Interviewer: The target is the KH type-2 domain of small ribosomal subunit protein uS3 from Mycoplasma capricolum subsp. capricolum.
Target sequence: IRTALFKLLKDAAVSKIDIERTTKDLTLFIKTARPAIVLGQEGKNIEKIVLAVRKTVKNKKLIVNVRVIE
Starting antibody Fv, heavy chain H: and light chain L:, each numbered straight along its chain: VH: QVQLQQSGAEVKKPGSSVKVSCKASGGDFSYNAMSWVRQAPGQGLEWMGGIVPINDTANYAQKFQGRVTITADESTSTAYMELSSLRSEDTAVYYCAQEKVAINALVYWGKGTLVTVSS VL: SYVLTQPPSASGTPGQRVAISCSGSNSNSRRVNIHWYQQLPGAAPKLLIYSGSGRASGVPDRFSGSNSGTSASLAISRLQSEDEADYYCAANGGPGYGWVFGGGTKVTVL

Here is the predicted structure of the unmutated complex.
Amino acid sequence: IRTALFKLLKDAAVSKIDIERTTKDLTLFIKTARPAIVLGQEGKNIEKIVLAVRKTVKNKKLIVNVRVIE
Amino acid sequence: QVQLQQSGAEVKKPGSSVKVSCKASGGDFSYNAMSWVRQAPGQGLEWMGGIVPINDTANYAQKFQGRVTITADESTSTAYMELSSLRSEDTAVYYCAQEKVAINALVYWGKGTLVTVSS
Amino acid sequence: SYVLTQPPSASGTPGQRVAISCSGSNSNSRRVNIHWYQQLPGAAPKLLIYSGSGRASGVPDRFSGSNSGTSASLAISRLQSEDEADYYCAANGGPGYGWVFGGGTKVTVL
């Protein structure tokens, strides 16, 4: 998961990625100086991240949440 | 594009229950949280609770814990909110709103269901 | 418990800039992103600004948002008569918490 995230976010000035997992969801906390780049237009870049993480996770009922923090 | 269709207005007596439905068309019903937000006449927005349909996880605001039940039916893409032990102060417009995970915001809103509780 | 505080009202004349503050009382968890909603009379709320500064589809660029710490601001430049509405800030307190709305700000266009 972290390797896929790093590749997707390498140009977005990300300072920190925290991952929290429960039995029902996985939440990514992305700290960045450039939140607009991480989000993309109307969150489209985040949609790519969610899809990439969902492909990696075996449990298809696990909800992937992303929080972008400045 | 998501559209949320809510059930029609209801008039209820104190002490009874109401169950409001919210049918989603378009989007990804199973993976996006559905929230219920109410607004009493002349008042602000008040979150009641929500559910994530794929894993059937419901969460409730403390004020409504014990009186509200939120459920979802993936086969019909429909969420439900049931409020019991109705009082006159429960008179409000009840909205369903669907979160878009990508931006972590309630993006799509139903038109609202007026529930009037009259003695 | 997390609370969002807004002024109850704001006003301006056409063409002016109006700003609305939204202050968080505290956070028992990580910092949260503030969203802004417009509610026209008789209508459901509509998302304007997400995650502090992102503009939702179809929202004019005269609406802008900013964050600072646990506070946020919505600005309406070139104020128009159709901007007369109620405006709410909102945040999700994180997994296991839920949504919180500010008390709303009525914007009047004089």
Structures and outcomes here are all computed predictions; no assay has measured binding.

Interviewer: The first step joins H:Y31M in CDR-H1 to H:K100G in CDR-H3. If the pair were adopted, would it be worth keeping for binding?

Designer: No, binding is predicted to decline with it, so the start remains the best design so far. Before the edits, H:Y31 lies against target R54 and I63 and hydrogen-bonds to the backbone of K60, while H:K100 forms a salt bridge with E47. Neither new side chain can be placed with confidence. One likely factor is that glycine has no charge to offer E47, but the two edits aren't separated.

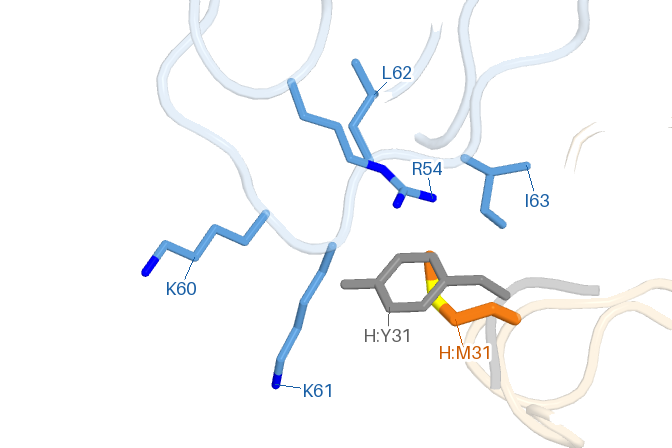
H:Y31M beside target residues R54, K60, K61, L62 and I63, with the old side chain gray, the new one orange and the target blue. Dashes in these pictures mark polar contacts in a single prediction; a bond that most other predictions lack is treated as absent in the text.

Interviewer: Next come H:I54L in CDR-H2 and L:G93P in CDR-L3. What verdict would you give them for binding the target?

Designer: Favourable; predicted binding goes up, and both edits are carried forward. H:L54 keeps the contacts isoleucine had, with target K61 and I63. L:G93 had no lasting contact, whereas L:P93 hydrogen-bonds to R67 through its backbone. That added bond may help, though the step doesn't show which edit matters. Nearby, H:Y31 trades its bond to the backbone of K60 for one to the backbone of V64.

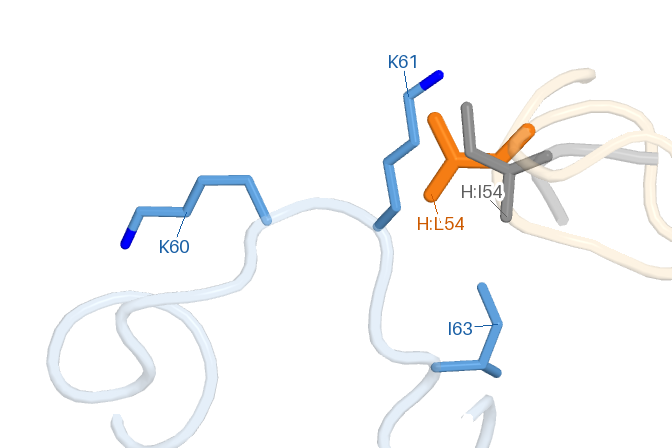
H:I54L beside target residues K60, K61 and I63.

Interviewer: Two CDR-L1 edits now, L:R31K and L:N33D. Could they give the binder a tighter hold on the target?

Designer: No, a looser hold is predicted, and the best design so far stays put. L:R31 starts with salt bridges to target D18 and E20 and also touches F29 and I69. L:K31 keeps the positive charge yet has no lasting contact in the model. L:N33 had only faint contact with R67 and V68, and L:D33 has none that lasts. Losing the salt bridges is the likeliest reason, which suggests that positive charge alone isn't enough at L:31.

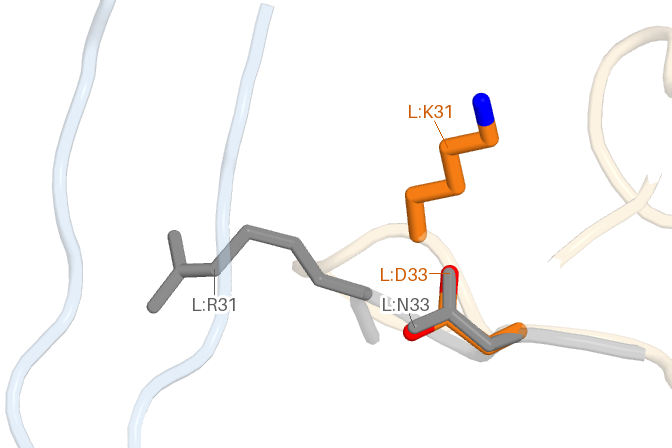
L:R31K and L:N33D, with the old binder laid onto the new pose; no target residue is close enough to be drawn.

Interviewer: Quick sanity check on H:L54D in CDR-H2 with L:S57H in CDR-L2: gain, loss, or wash?

Designer: Loss, and a large one by prediction; neither edit is kept. H:L54 rests on target K61 and I63, and L:S57 touches and hydrogen-bonds to E42. Neither replacement has a trustworthy position. Aspartate is charged, so it probably suits the greasy surface of I63 poorly; the histidine's share is unknown.

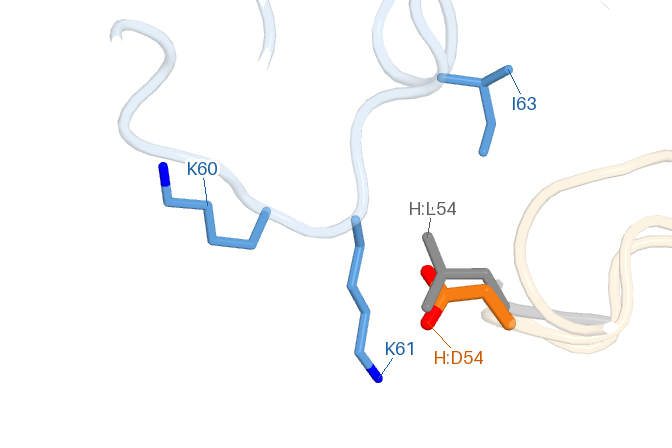
H:L54D beside target residues K60, K61 and I63, with the variant laid onto the earlier design's pose.

Interviewer: This step pairs H:Y31D in CDR-H1 with L:R31G in CDR-L1. Does the variant bind more tightly than the best design so far?

Designer: No; binding is predicted to be weaker, so both edits are dropped. H:Y31 had been touching target R54 and I63 and bonding to the backbone of V64. L:R31 had its salt bridges to D18 and E20, plus contact with F29 and I69. The model places neither new residue reliably. Glycine has no side chain with which to pair with those acids, a probable part of the loss.

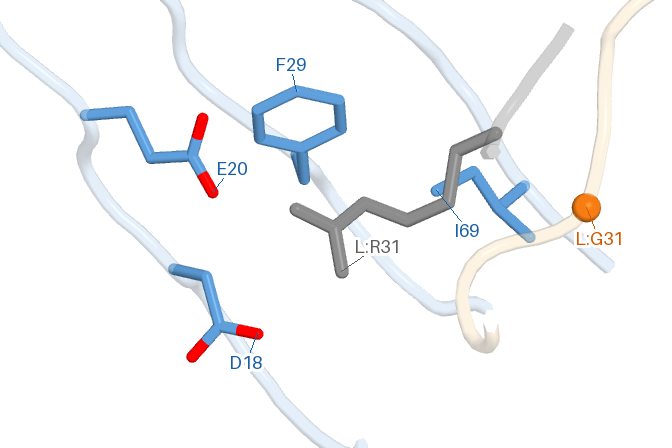
L:R31G beside target residues D18, E20, F29 and I69.

Interviewer: Now L:G54Q in CDR-L2 and L:N92Q in CDR-L3. Any binding penalty?

Designer: None; it's a predicted bonus, and both glutamines are carried forward. L:G54 had no lasting contact, while L:Q54 lies against target A36 and L39. L:Q92 keeps the backbone hydrogen bond to R67 that L:N92 made and adds one from its side chain. The longer side chains probably reach more of the target, though each edit's share is unknown. There is a cost: H:Y31 loses its contact with I63 and its bond to V64.

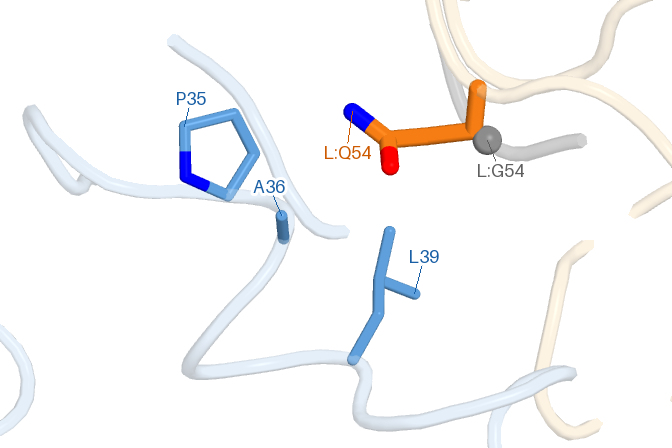
L:G54Q beside target residues P35, A36 and L39.

Interviewer: Four edits together: H:V107K in CDR-H3, L:N33L in CDR-L1, L:G52N in CDR-L2 and L:G96N in CDR-L3. If adopted, would they be worth keeping?

Designer: Yes, binding is predicted to improve, and all four are carried forward. H:V107 had no lasting contact; H:K107 forms a salt bridge with target E42, and H:K100 swings from E47 to E42 as well. L:L33 gives up a hydrogen bond to the backbone of V68 and lies against R67 instead. L:N52 and L:N96 make no lasting contact, like the glycines before them. Opposite charges meeting at E42 are the most plausible source of the gain, but nothing isolates them.

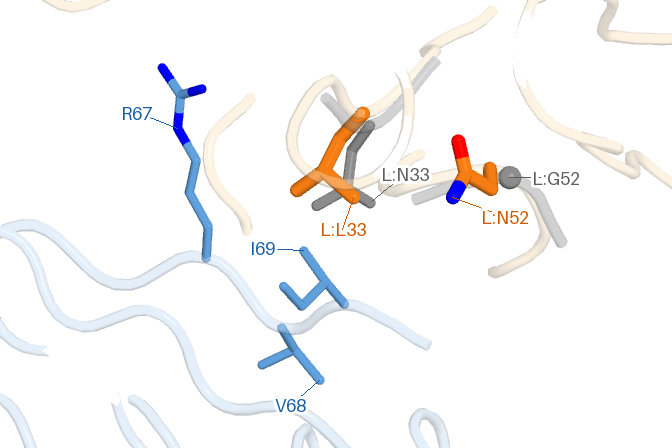
L:N33L and L:G52N beside target residues R67, V68 and I69.

Interviewer: What verdict would you give H:Y31N in CDR-H1 with H:A102S in CDR-H3?

Designer: Unfavourable; predicted binding goes down, and the best design so far is unchanged. H:Y31 now touches only target R54, and H:N31 replaces that contact with a hydrogen bond to R54. H:S102 stays against G43 and I46 but loses E47. Elsewhere, L:R31 loses its backbone bond to R67. Asparagine lacks tyrosine's broad ring, which may matter, but the contacts alone don't settle it.

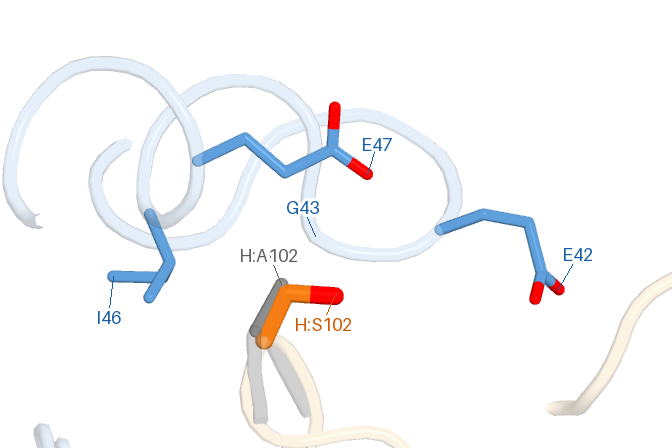
H:A102S beside target residues E42, G43, I46 and E47.

Interviewer: Could L:R31V in CDR-L1 and L:S57R in CDR-L2 give the binder a tighter hold?

Designer: No, a much looser hold is predicted, and neither edit is kept. L:R31 has its salt bridges to target D18 and E20, contact with F29 and a backbone bond to R67. L:V31 touches only I69. L:R57 keeps what serine had at E42, a backbone hydrogen bond and close contact. The likelier culprit is therefore valine, which is uncharged and can't pair with the two acids.

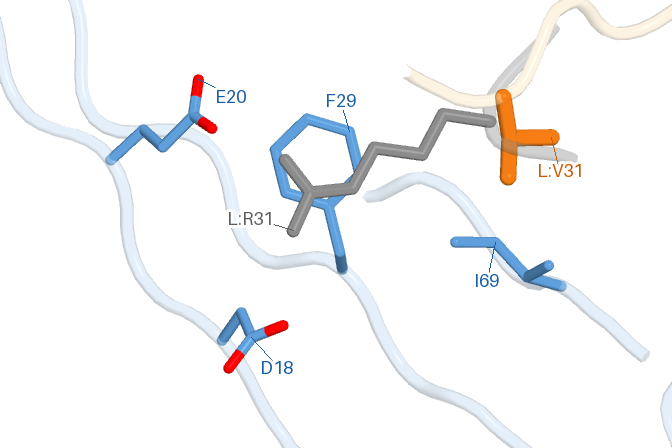
L:R31V beside target residues D18, E20, F29 and I69.

Interviewer: Sanity check on H:Y31D, H:L54V, L:R30K and L:Y50K: gain, loss, or wash?

Designer: Loss, again a large one by prediction, so all four are set aside. H:Y31 touches target R54, and H:L54 touches K61 and I63. L:R30 grazes I69, and L:Y50, a framework residue, grazes L39, G40, E42 and G43. None of the replacements can be placed reliably, so the contacts can't say which edit does the damage.

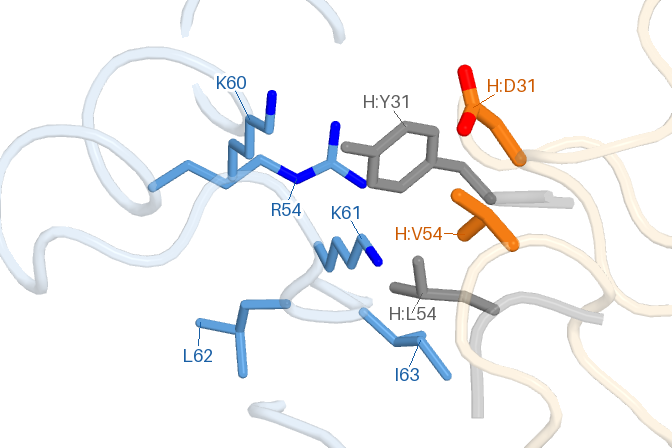
H:L54V and H:Y31D beside target residues R54, K60, K61, L62 and I63.

Interviewer: With H:I103Y in CDR-H3 and L:L33M in CDR-L1, does the variant bind more tightly than the best design so far?

Designer: No; binding is predicted to be much weaker, and both edits are dropped. Locally that looks odd: H:Y103 keeps the contact with target E42 and adds a hydrogen bond, while L:M33 moves from R67 to V68. But H:K100 loses both its salt bridge to E42 and its bond to that residue's backbone, and H:A102 loses I46. The lost charge pairing probably outweighs the new bond.

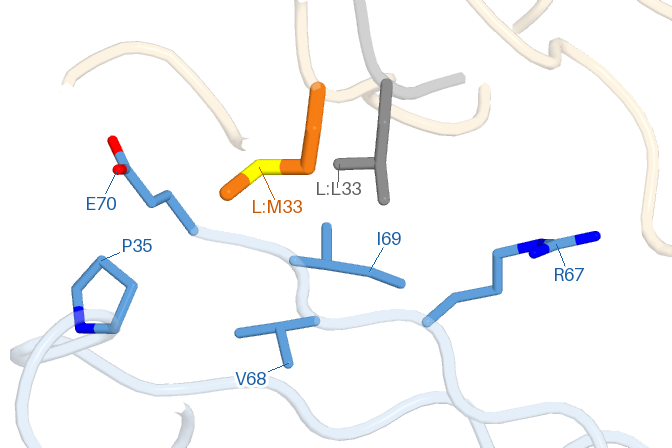
L:L33M beside target residues P35, R67, V68, I69 and E70.

Interviewer: Any binding penalty from H:Y31R in CDR-H1 with H:I103V in CDR-H3?

Designer: Yes, a predicted penalty, so the best design so far holds. H:R31 gains contacts, touching target R54 and I63 and hydrogen-bonding to the backbone of K60. However, it sets one positive charge close to another at R54, a plausible reason for the loss. H:V103 is smaller than isoleucine and only grazes E42, so it may contribute too.

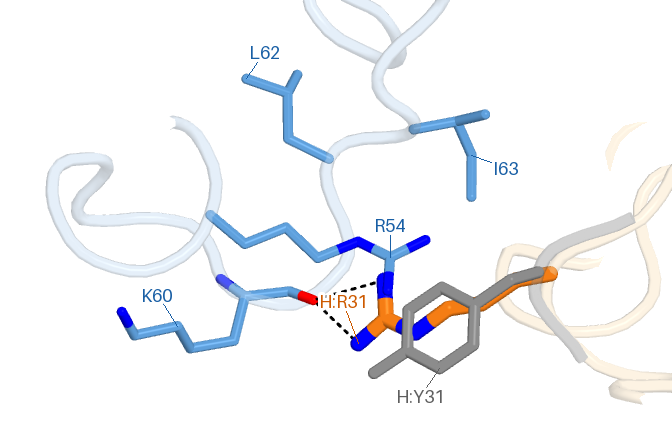
H:Y31R beside target residues R54, K60, L62 and I63.

Interviewer: Another set of four: H:Y31N, H:V101N, H:A102S and L:Q54M. If adopted, would it be worth keeping?

Designer: No, binding is predicted to decline sharply, and none is kept. H:N31 only grazes target R54, and H:S102 loses E47. L:M54 holds the same A36 and L39 contacts as glutamine. H:V101 sits lightly near V50, V64, N65 and V66, where H:N101 gains a hydrogen bond to N65. Putting a polar side chain among those valines may cost more than the bond returns, but the set can't be untangled.

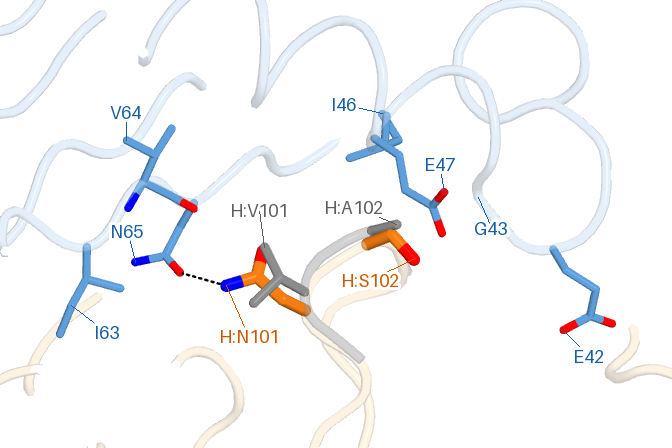
H:A102S and H:V101N beside target residues E42, G43, I46, E47, I63, V64 and N65.

Interviewer: What verdict would you give H:A102G in CDR-H3 with L:R31G in CDR-L1?

Designer: Unfavourable; predicted binding goes down a long way, and the edits are set aside. H:A102 rests on target G43, I46 and E47, where H:G102 leaves only faint contact. L:G31 loses the salt bridges to D18 and E20. L:R30 picks up one with D18, but H:K100 and H:I103 both lose E42. The lost charge pairs probably explain much of the drop.

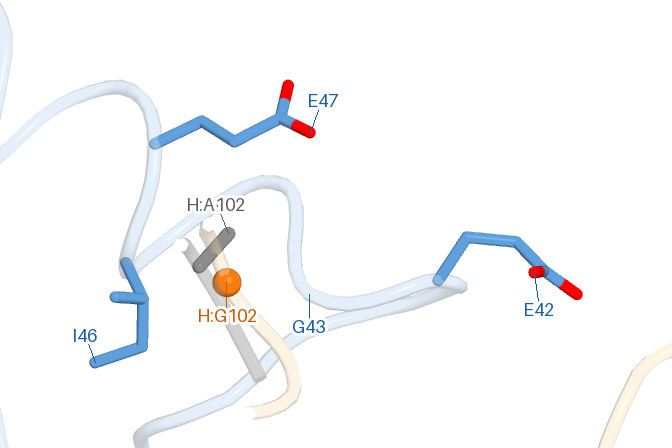
H:A102G beside target residues E42, G43, I46 and E47.

Interviewer: Could H:I103T, H:N104E, L:R31M and L:L33Y give a tighter hold?

Designer: No, a much looser hold is predicted, and the best design so far stands. The old residues touch target E42 (H:I103), faintly V66 and R67 (H:N104), D18, E20, F29 and R67 (L:R31), and R67 (L:L33). No replacement has a reliable position. Methionine can't form salt bridges with D18 and E20, which likely hurts; the other three remain unresolved.

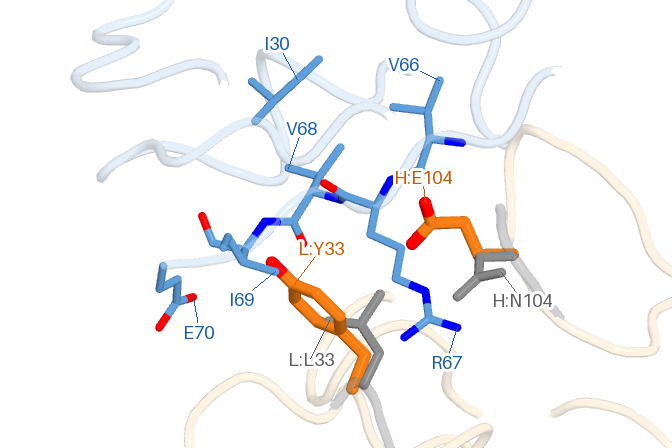
H:N104E and L:L33Y beside target residues I30, V66, R67, V68, I69 and E70, with the variant laid onto the earlier design's pose.

Interviewer: Sanity check on H:V52S in CDR-H2, L:R30S and L:R31H in CDR-L1, and L:S57T in CDR-L2: gain, loss, or wash?

Designer: Loss, by prediction, and nothing is carried forward. H:S52 only grazes target I63, which valine had covered. L:S30 grazes I69 just as arginine did. L:T57 keeps serine's contacts and adds a side-chain hydrogen bond to E42. L:H31 retains only a faint touch on F29. Histidine is usually mostly uncharged at neutral pH, so it's probably a poor partner for D18 and E20.

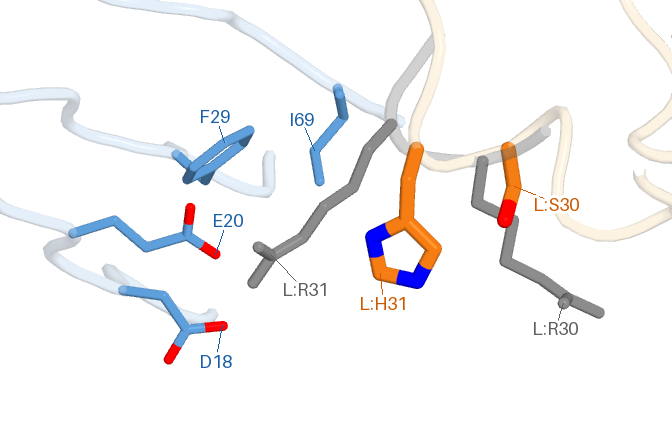
L:R31H and L:R30S beside target residues D18, E20, F29 and I69.

Interviewer: And H:K100R with H:N104M, both in CDR-H3: does the variant bind more tightly than the best design so far?

Designer: No; binding is predicted to be much weaker, and neither edit is kept. H:M104 gains contact with target L39, V66, R67 and V68. But H:R100 has no lasting contact, where lysine had a salt bridge to E42 and a bond to its backbone, and H:K107 loses its own salt bridge there. The new greasy contact probably doesn't repay those lost charge pairs.

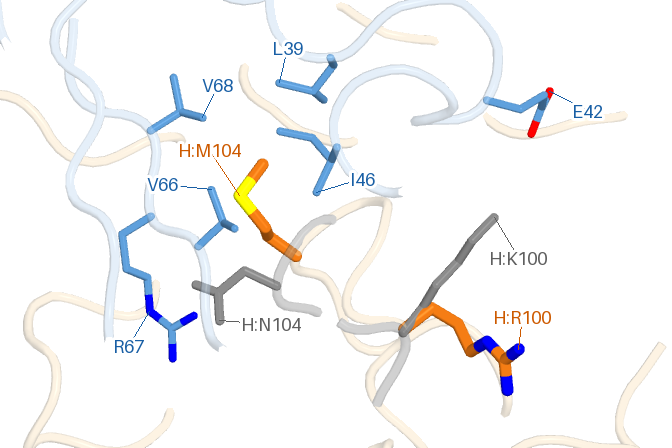
H:N104M and H:K100R beside target residues L39, E42, I46, V66, R67 and V68.

Interviewer: So which design finishes as the overall best?

Designer: The one carrying H:I54L, H:V107K, L:N33L, L:G52N, L:G54Q, L:N92Q, L:G93P and L:G96N. It is predicted to bind far better than the start, with moderate confidence in its interface.
Final design: VH: QVQLQQSGAEVKKPGSSVKVSCKASGGDFSYNAMSWVRQAPGQGLEWMGGIVPLNDTANYAQKFQGRVTITADESTSTAYMELSSLRSEDTAVYYCAQEKVAINALKYWGKGTLVTVSS VL: SYVLTQPPSASGTPGQRVAISCSGSNSNSRRVLIHWYQQLPGAAPKLLIYSNSQRASGVPDRFSGSNSGTSASLAISRLQSEDEADYYCAAQPGPNYGWVFGGGTKVTVL

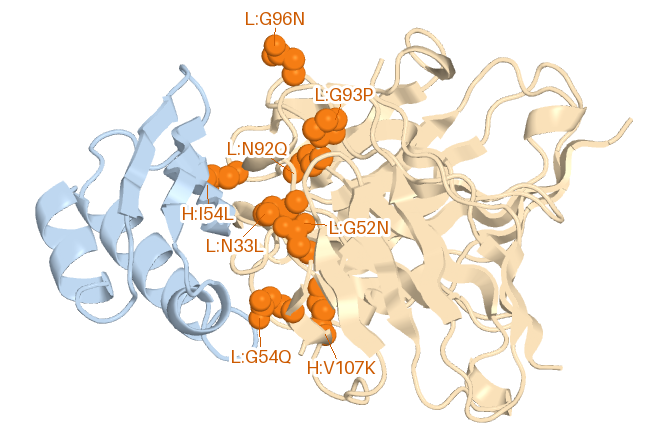
The whole final complex, target pale blue and binder pale orange, with the side chains that differ from the start as orange spheres.

Interviewer: What does this target want from a binder?

Designer: The predictions favor matching charge to charge at two places. At target D18 and E20, they favor arginine at L:31: lysine, glycine, valine, methionine and histidine all appear in losing steps, though never alone. At E42, they favor lysines at H:100 and H:107. Arginine at H:100 keeps the charge but loses the contact, again with another edit present.

Around I63, they favor greasy side chains, leucine at H:54 and valine at H:52, and advise against aspartate at H:54. At H:31, near R54, tyrosine outlasts methionine, aspartate, asparagine and arginine, every one tested in company. Alanine at H:102 fits beside G43, I46 and E47, while both serine and glycine fall in losing sets. Isoleucine at H:103 is likewise the safer choice beside E42.

On the light chain, they favor glutamine at L:54 against A36 and L39, leucine at L:33 near R67, and backbone bonding to R67 from L:92. L:57 also bonds to E42 through its backbone, so its side chain may matter less, although histidine there goes with a large loss.

The thing to avoid is trading a salt bridge for a new contact elsewhere: several variants gain contacts and are still predicted to bind worse. Since most edits came in groups, the sound next move is to test them singly.